Side-chain replacements in a nanobody modelled against the Microvirga protease inhibitor Inh

The target was the protease inhibitor Inh from Microvirga, with this sequence: MTASTRTMGSLLLAAVLLGGTGSPAGAASLSELQGAWVINSAQCSDVFTKRSGRFAFRPGKRNADTSFIINGSRIQGARATCTLASEKQTADGLKAVLDCSSRMMVGALPVTFRTPGPNTIVKFDPDFPDLTATFTRCN

The starting nanobody, numbered sequentially along the chain, was: QVQLVESGGGLVQAGGSLRLSCAASGFDLGDFSVAWYRQAPGKEREWVAAIFQDGGSTKYADSVKGRFTISRDNAKNTVYLQMNSLKPEDTAVYYCYVYLFFDYWGQGTQVTVSA

The predicted pose of the binder on its target:
């Protein structure tokens, strides 16, 4: 095997990509945010059941409306289902548009996130960024 | 499930006061940032005041600073907006909003300030 086929450049390229996601912007796409999420004050076992690695909402739980599950391009809330329509990584965070439906409504929902770590989502209002909601990944 | 109910609106003369309430059910309101927005006829909804989850830090729009005070009572699961020195320009439907992943709004309460 020649040294040109095992160059550290390909490994460094992989590390650069990881390093790019570790800067202030965080996650590059929703694909990095798979899993079940609760508001940081809630307990995952109070909101979800887990069977064979899959989370599902517990019926009638107090914090269900403050929680969600990301699975592929689908975002499932307790009372709404959304599908990712578009996303863009920006310097301020991940901007996404979700196509959501609920009992009687279909519509676009723009959302803006920071991802300061792999288990944390901070949703914020881009017009008033000090107003935030912080979510923790369930394991 | 999450519910937000605004109350306390009404008709008041300029210079008067009103206290709005936002009562929440289905979650503990003190764990979240809560904002008041308002919408005047023919205008877009605008932000008014916010109280943060971090133990009660607050922010206000410039048009209401010094006149409006946002507060919370965790025992009653309620956020308040004390509105003093009201002006006709404050006439609007006032909405309570909780910062969650999905948008949750109350039904609104009408405030009318006569000259």
């Amino acid at each position: 095997m020649t040294a040109s086929t095992r160059t550290m450049g390909s490994l460094l390229l992989a590390a650069v990509l990881l390093g790019g996601t570790g800067s202030p912007a965080g996650a590059a796409s929703l694909s990095e945010l798979q899993g079940a999420w609760v508001i940081n004050s809630a307990q995952c076992s109070d909101v979800f059941t887990k069977r064979s690695g899959r989370f599902a909402f517990r019926p009638g739980k107090r914090n269900a409306d403050t929680s969600f599950i990301i699975n592929g391009s689908r975002i499932q809330g307790a009372r709404a289902t959304c599908t990712l329509a578009s996303e863009k990584q920006t310097a301020d965070g991940l901007k996404a548009v979700l196509d959501c439906s609920s009992r009687m409504m279909v519509g676009a929902l723009p959302v803006t996130f920071r991802t300061p770590g792999p288990n944390t989502i901070v949703k914020f209002d881009p017009d008033f960024p000090d107003l935030t909601a912080t979510f923790t990944r369930c394991n | 499930q999450v519910q937000l109910v605004e109350s306390g609106g009404g008709l008041v003369q300029a210079g008067g006061s009103l206290r709005l309430s936002c009562a929440a059910s289905g979650f503990d309101l003190g764990d979240f940032s809560v904002a008041w927005y308002r919408q005047a006829p023919g205008k877009e909804r605008e932000w008014v005041a916010a109280i943060f989850q971090d133990g009660g830090s607050t922010k206000y729009a410039d048009s209401v600073k010094g006149r409006f005070t946002i507060s919370r009572d965790n025992a009653k699961n309620t956020v308040y907006l004390q509105m003093n020195s009201l002006k006709p320009e404050d006439t609007a439907v006032y909405y309570c909003y909780v910062y969650l992943f999905f948008d949750y709004w109350g039904q609104g309460t009408q405030v009318t300030v006569s000259a």

All structures and binding changes reported here are computational predictions, not experimental observations.

In the first step, after CDR3 Phe101 was changed to Tyr, the binder was predicted to bind far more loosely. The phenyl ring had nestled among the target's Phe68, Ile75, Leu98, Phe113 and Phe135, whereas the variant could not be placed reliably. This hydrophobic pocket probably accommodated a hydroxyl poorly. The starting design remained the parent.

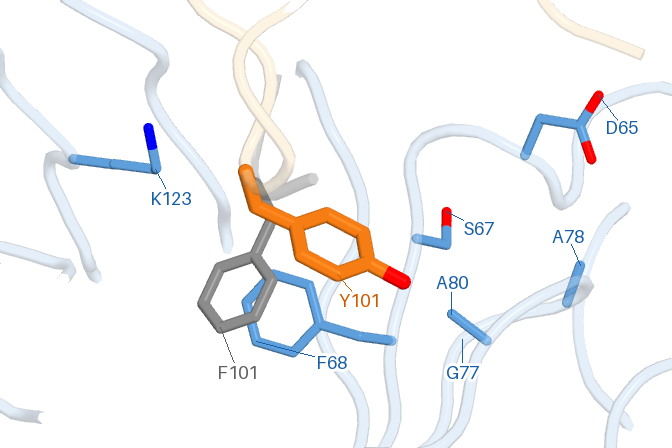
Phe101 to Tyr near target Asp65, Phe68 and Lys123, with the old side chain in gray, the new one in orange and target residues in blue. Dashes in these pictures mark polar contacts in a single prediction; the description keeps to bonds found in a majority of the models.

Our model estimated that Leu29 to Val, in CDR1, boosted binding. Neither side chain made lasting contact with the target, so the contacts did not explain the gain. This variant became the parent.

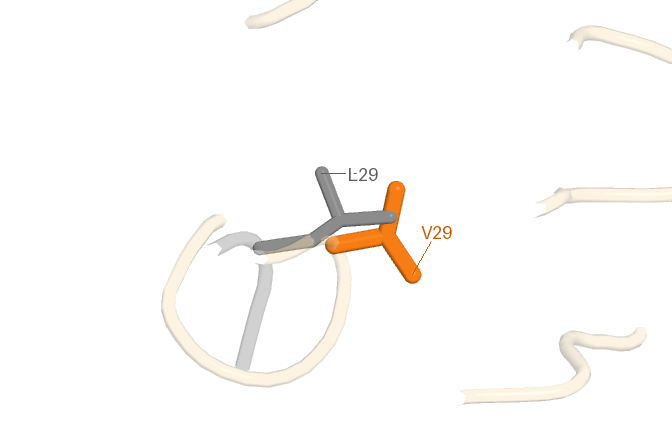
Leu29 to Val, with no target residue near enough to be drawn.

Asp28 to Ala in CDR1 was expected to leave affinity essentially intact. It removed a salt bridge to target Arg62, while the binder's Phe52 and Lys59 gained contact with target Phe128. The ion pair therefore seemed dispensable, or readily offset. The replacement was not kept.

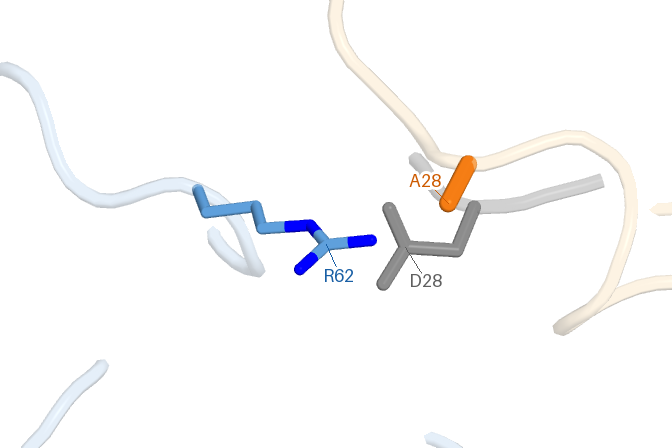
Asp28 to Ala beside target Arg62.

With CDR1 Ser33 changed to Asp, the binder was predicted to bind about as before. Serine had only grazed target Leu131 and Thr132. Aspartate formed a hydrogen bond to the Thr132 backbone, but the binder's Tyr104 lost one to the backbone of target Asp65, perhaps cancelling the benefit. The parent was unchanged.

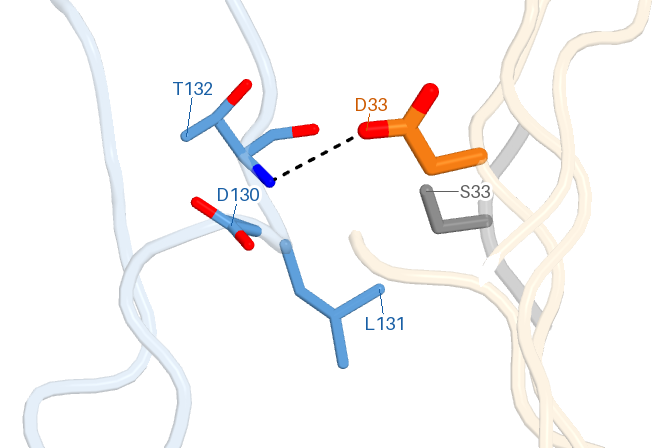
Ser33 to Asp beside target Asp130, Leu131 and Thr132.

The model estimated that Phe27 to Asp in CDR1, together with Phe52 to Ile in CDR2, hardly changed binding. Phe27 had only brushed target Arg62; aspartate hydrogen-bonded to the backbone of target Asn63 but sat near the like charge of Asp65. Ile52 retained the ring's contact with target Leu131 and lost that with Asp130. Gains and losses may have balanced, and neither replacement was kept.

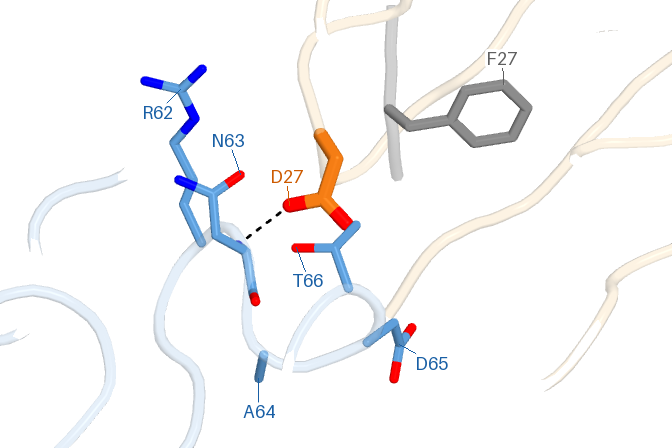
Phe27 to Asp beside the target loop from Arg62 to Thr66.

Phe27 to Trp was expected to have little effect on affinity. The slight contact with target Arg62 became a backbone hydrogen bond, which needs no particular side chain, and the larger ring found no new packing. Phe27 stayed.

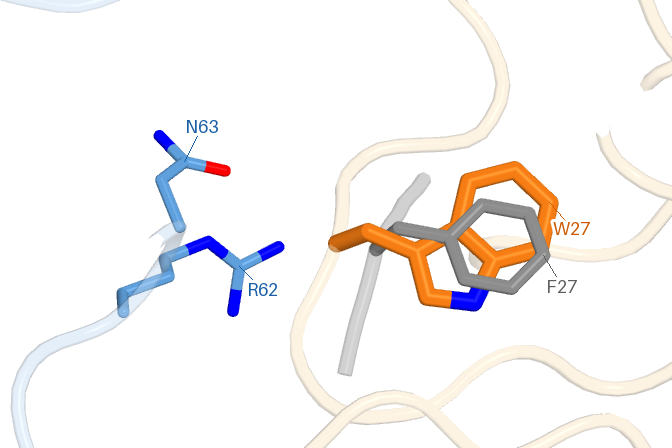
Phe27 to Trp beside target Arg62 and Asn63.

After Phe52 to Leu and, in CDR3, Phe102 to Trp, predicted binding was much as before. Leu52 only skimmed target Asp130 and Leu131, against which the ring had rested. Trp102 kept contact with target Gly77 and Cys82 but not Ala80. Both sites appeared to tolerate another large hydrophobic residue, and the pair was not adopted.

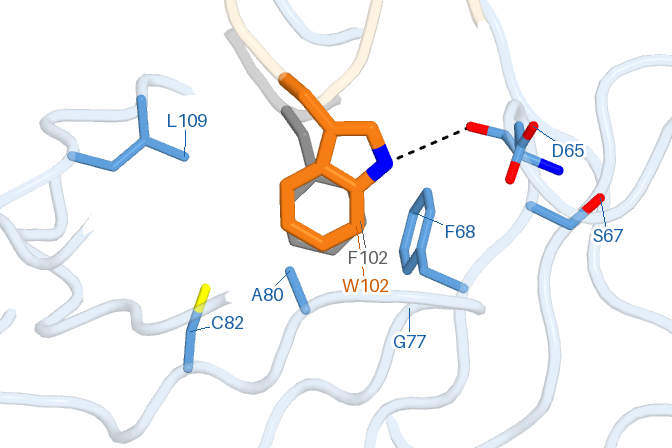
Phe102 to Trp near target Phe68, Gly77, Ala80 and Cys82.

Our model estimated that Ser33 to Asp, combined with Tyr99 to Phe in CDR3, strengthened binding. Asp33 again bonded to the backbone of target Thr132 and also lay against Leu131. Phe99 gave up the tyrosine's hydrogen bonds to the backbone of target Phe124 and Asp125, kept its packing on those residues and on Lys123, Leu131 and Thr132, and added Ala133. Because Asp33 alone had been neutral, the gain probably came from Phe99 or from the combination, suggesting that ring packing mattered more here than the hydroxyl. Both replacements entered the parent.

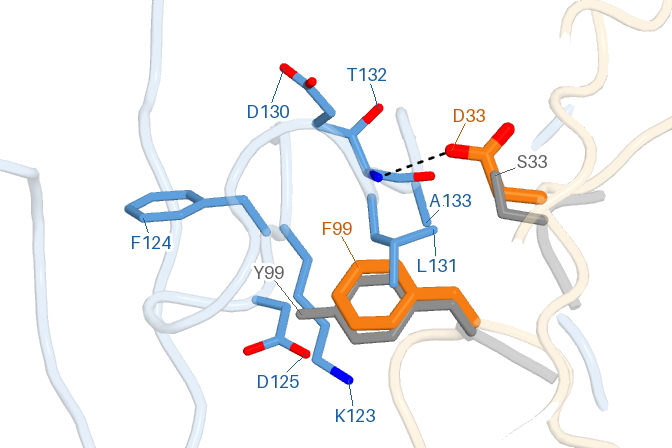
Tyr99 to Phe and Ser33 to Asp beside target Lys123 to Asp125 and Asp130 to Ala133.

Leu100 to Arg in CDR3 was expected to lower affinity. Like leucine, arginine lay against target Thr66 and formed a backbone hydrogen bond to Lys123. Elsewhere, however, the binder's Gln1, Val2 and Phe52 lost contacts with target Arg79, Asp65 and Leu131, respectively. The long, charged side chain may have disturbed the seating of the binder, and it was discarded.

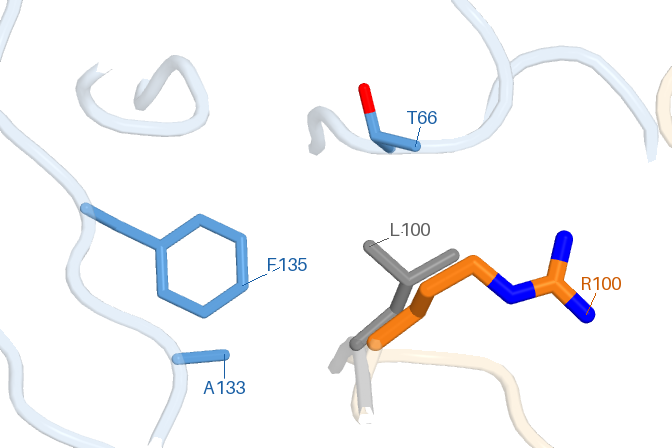
Leu100 to Arg near target Thr66, Ala133 and Phe135.

With Phe52 to Ser and Gln53 to His in CDR2, the binder was predicted to bind more loosely. Serine lost the ring's packing against target Asp130 and Leu131, while neither residue at position 53 engaged the target consistently. The missing hydrophobic contact was a plausible cause, although the two replacements were not separated. Neither was retained.

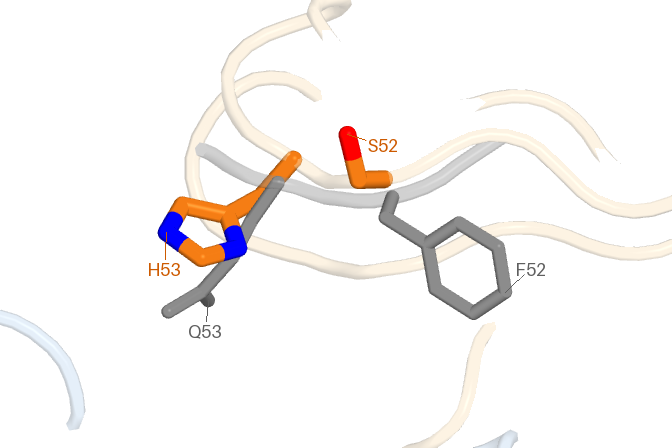
Phe52 to Ser and Gln53 to His, with the old binder laid onto the new pose and no target residue near enough to be drawn.

The model estimated that Tyr104 to Phe in CDR3 diminished binding. Tyrosine had made only glancing contact with target Asp65 in this parent, and phenylalanine made similarly slight contact with Arg79, which explained little. Tyr104 did bond to the Asp65 backbone in several other models, so its hydroxyl may have been useful. It was left in place.

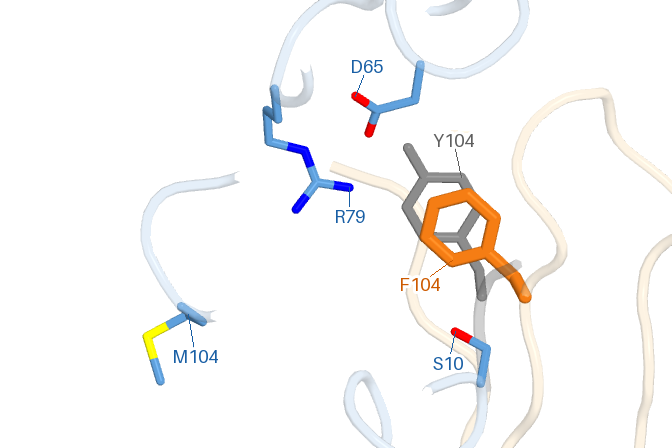
Tyr104 to Phe near target Asp65 and Arg79.

Phe52 to Val together with Phe101 to Tyr was expected to reduce affinity sharply. In the parent, Phe52 had rested on target Asp130 and Leu131, and Phe101 had filled the pocket formed by target Phe68, Ile75, Leu98 and Phe135. No dependable binding pose emerged for the variant, which was dropped.

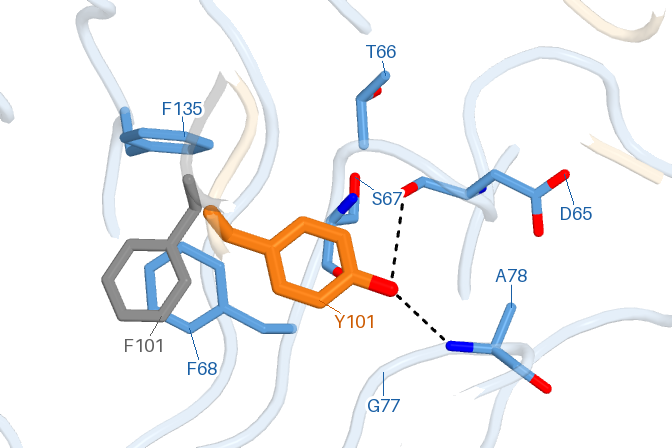
Phe101 to Tyr near target Asp65, Thr66, Phe68 and Phe135.

After Phe101 to Tyr alone, the same parent was predicted to bind far more weakly. The pocket contacts and a backbone hydrogen bond to target Lys123 again gave way to an uncertain pose. Tyr101 was thus sufficient for a loss like that of the preceding step, leaving the effect of Val52 unknown. Phe101 was retained.

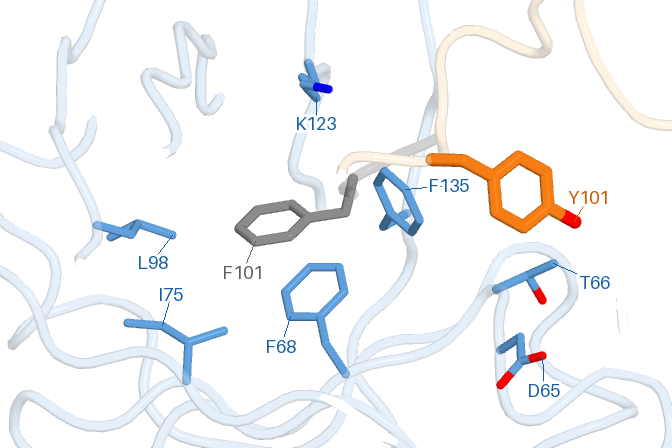
Phe101 to Tyr near target Phe68, Ile75, Leu98 and Phe135, with the variant laid onto the earlier design's pose.

Our model estimated that Phe101 to Ser greatly diminished binding. Serine preserved the backbone bond to target Lys123, touched Thr66 and bonded to the Asp65 backbone, but made none of the ring's pocket contacts. These interactions apparently could not substitute for buried hydrophobic surface, and the parent stood.

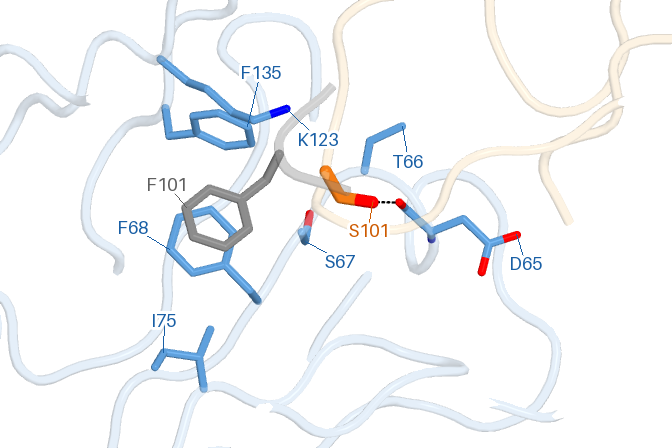
Phe101 to Ser near target Asp65, Thr66, Phe68 and Lys123.

Gln53 to Asn was expected to leave affinity roughly unchanged. Neither amide held a contact with the target, consistent with a position outside the interface, although the binder's Asp31 gained contact with target Ile39. The replacement was not carried forward.

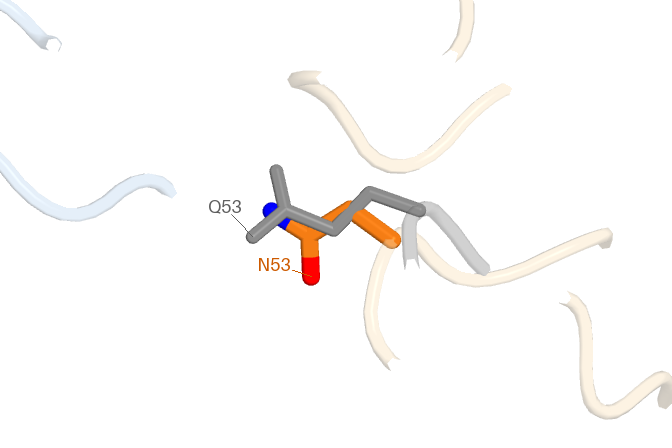
Gln53 to Asn, with no target residue near enough to be drawn.

After Leu100 to Ala, the binder was predicted to bind much more tightly. Alanine kept the backbone hydrogen bond to target Lys123 and gave up the packing against Thr66. CDR1 then engaged more fully: Gly26 formed a backbone-to-backbone hydrogen bond with target Asn63, Phe27 settled against Thr66, and Asp31 met Ile39. Removing bulk may have let CDR1 close onto the target. This variant became the parent.

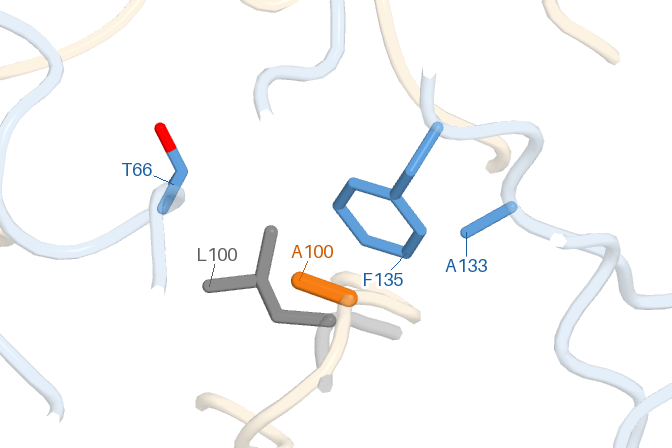
Leu100 to Ala near target Thr66, Ala133 and Phe135.

The model estimated that Phe101 to Val severely weakened binding. Valine left the pocket unfilled and only brushed target Asp65, Thr66 and Lys123. The binder shifted, and its Gly26 and Phe27 lost their contacts with target Arg62, Asn63 and Thr66. Hydrophobicity without the size and shape of the ring seemed insufficient, and valine was not kept.

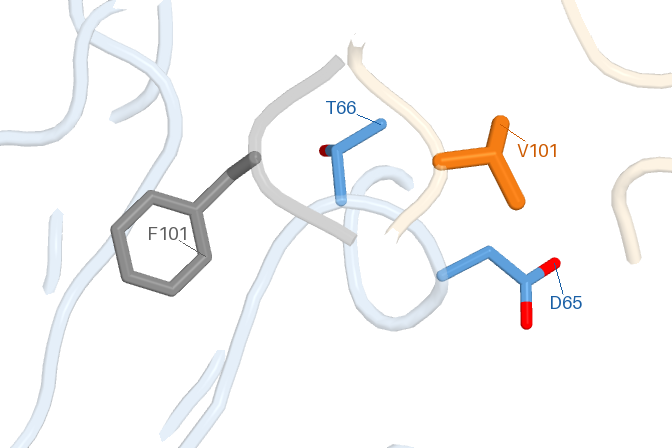
Phe101 to Val near target Asp65 and Thr66, with the old binder laid onto the new pose.

Asp31 to Tyr in CDR1, together with Ala100 to Asp, was expected to lower affinity greatly. Residue 31 exchanged target Ile39 for Asn63, while Asp100 kept the backbone bond to target Lys123 and pressed against Thr66. The binder moved, losing the contacts of its Gln1, Val2 and Gly26 with target Arg79, Asp65 and Asn63. A charge at position 100 may again have been unfavorable, but Tyr31 could also have been responsible. Both were discarded.

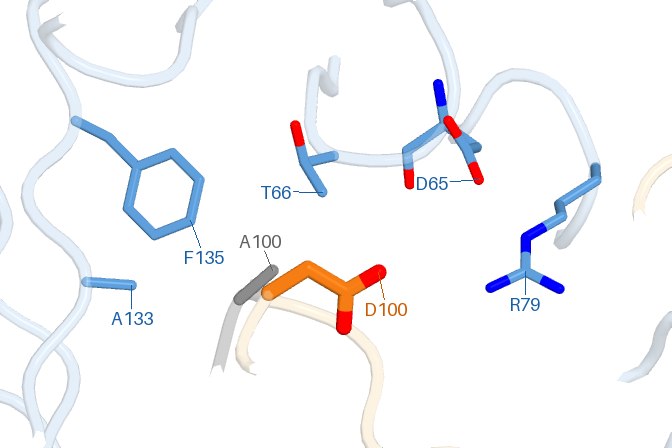
Ala100 to Asp near target Asp65, Thr66, Ala133 and Phe135.

The best design carried Leu29 to Val, Ser33 to Asp, Tyr99 to Phe and Leu100 to Ala. It had a confidently modelled interface and was predicted to bind far better than the starting nanobody. Its sequence was: QVQLVESGGGLVQAGGSLRLSCAASGFDVGDFDVAWYRQAPGKEREWVAAIFQDGGSTKYADSVKGRFTISRDNAKNTVYLQMNSLKPEDTAVYYCYVFAFFDYWGQGTQVTVSA

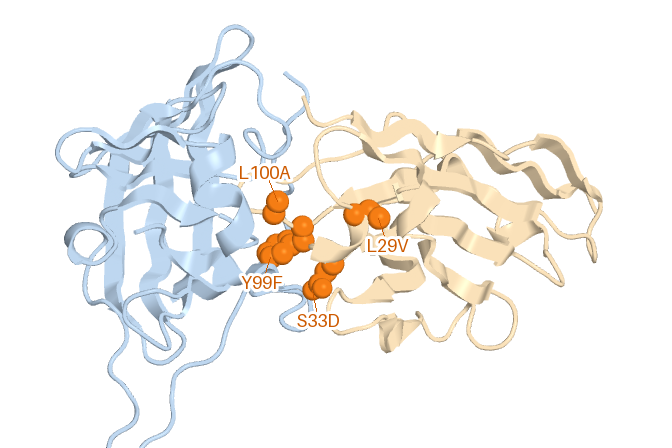
The whole final complex, with the target in pale blue, the binder in pale orange and side chains that differ from the start as orange spheres.

Overall, the predictions favored an interface centered on CDR3. Binder position 101 called for phenylalanine in the target pocket of Phe68, Ile75, Leu98, Phe113 and Phe135. Position 100 did best with small, uncharged alanine, which kept the backbone bond to target Lys123 and apparently made room for CDR1 along target Arg62 to Thr66. Phe99, paired with Asp33, suited the target strand and loop residues from Lys123 to Asp125 and Leu131 to Ala133. Large hydrophobic side chains appeared suitable at binder positions 52 and 102, tyrosine was preferred at 104, and valine was favored over leucine at 29 for reasons the contacts did not reveal. Positions 27, 28 and 53 tolerated some variation. The predictions argued against Tyr, Ser or Val at 101, bulk or charge at 100, removal of the Tyr104 hydroxyl and, less certainly, a small polar residue at 52.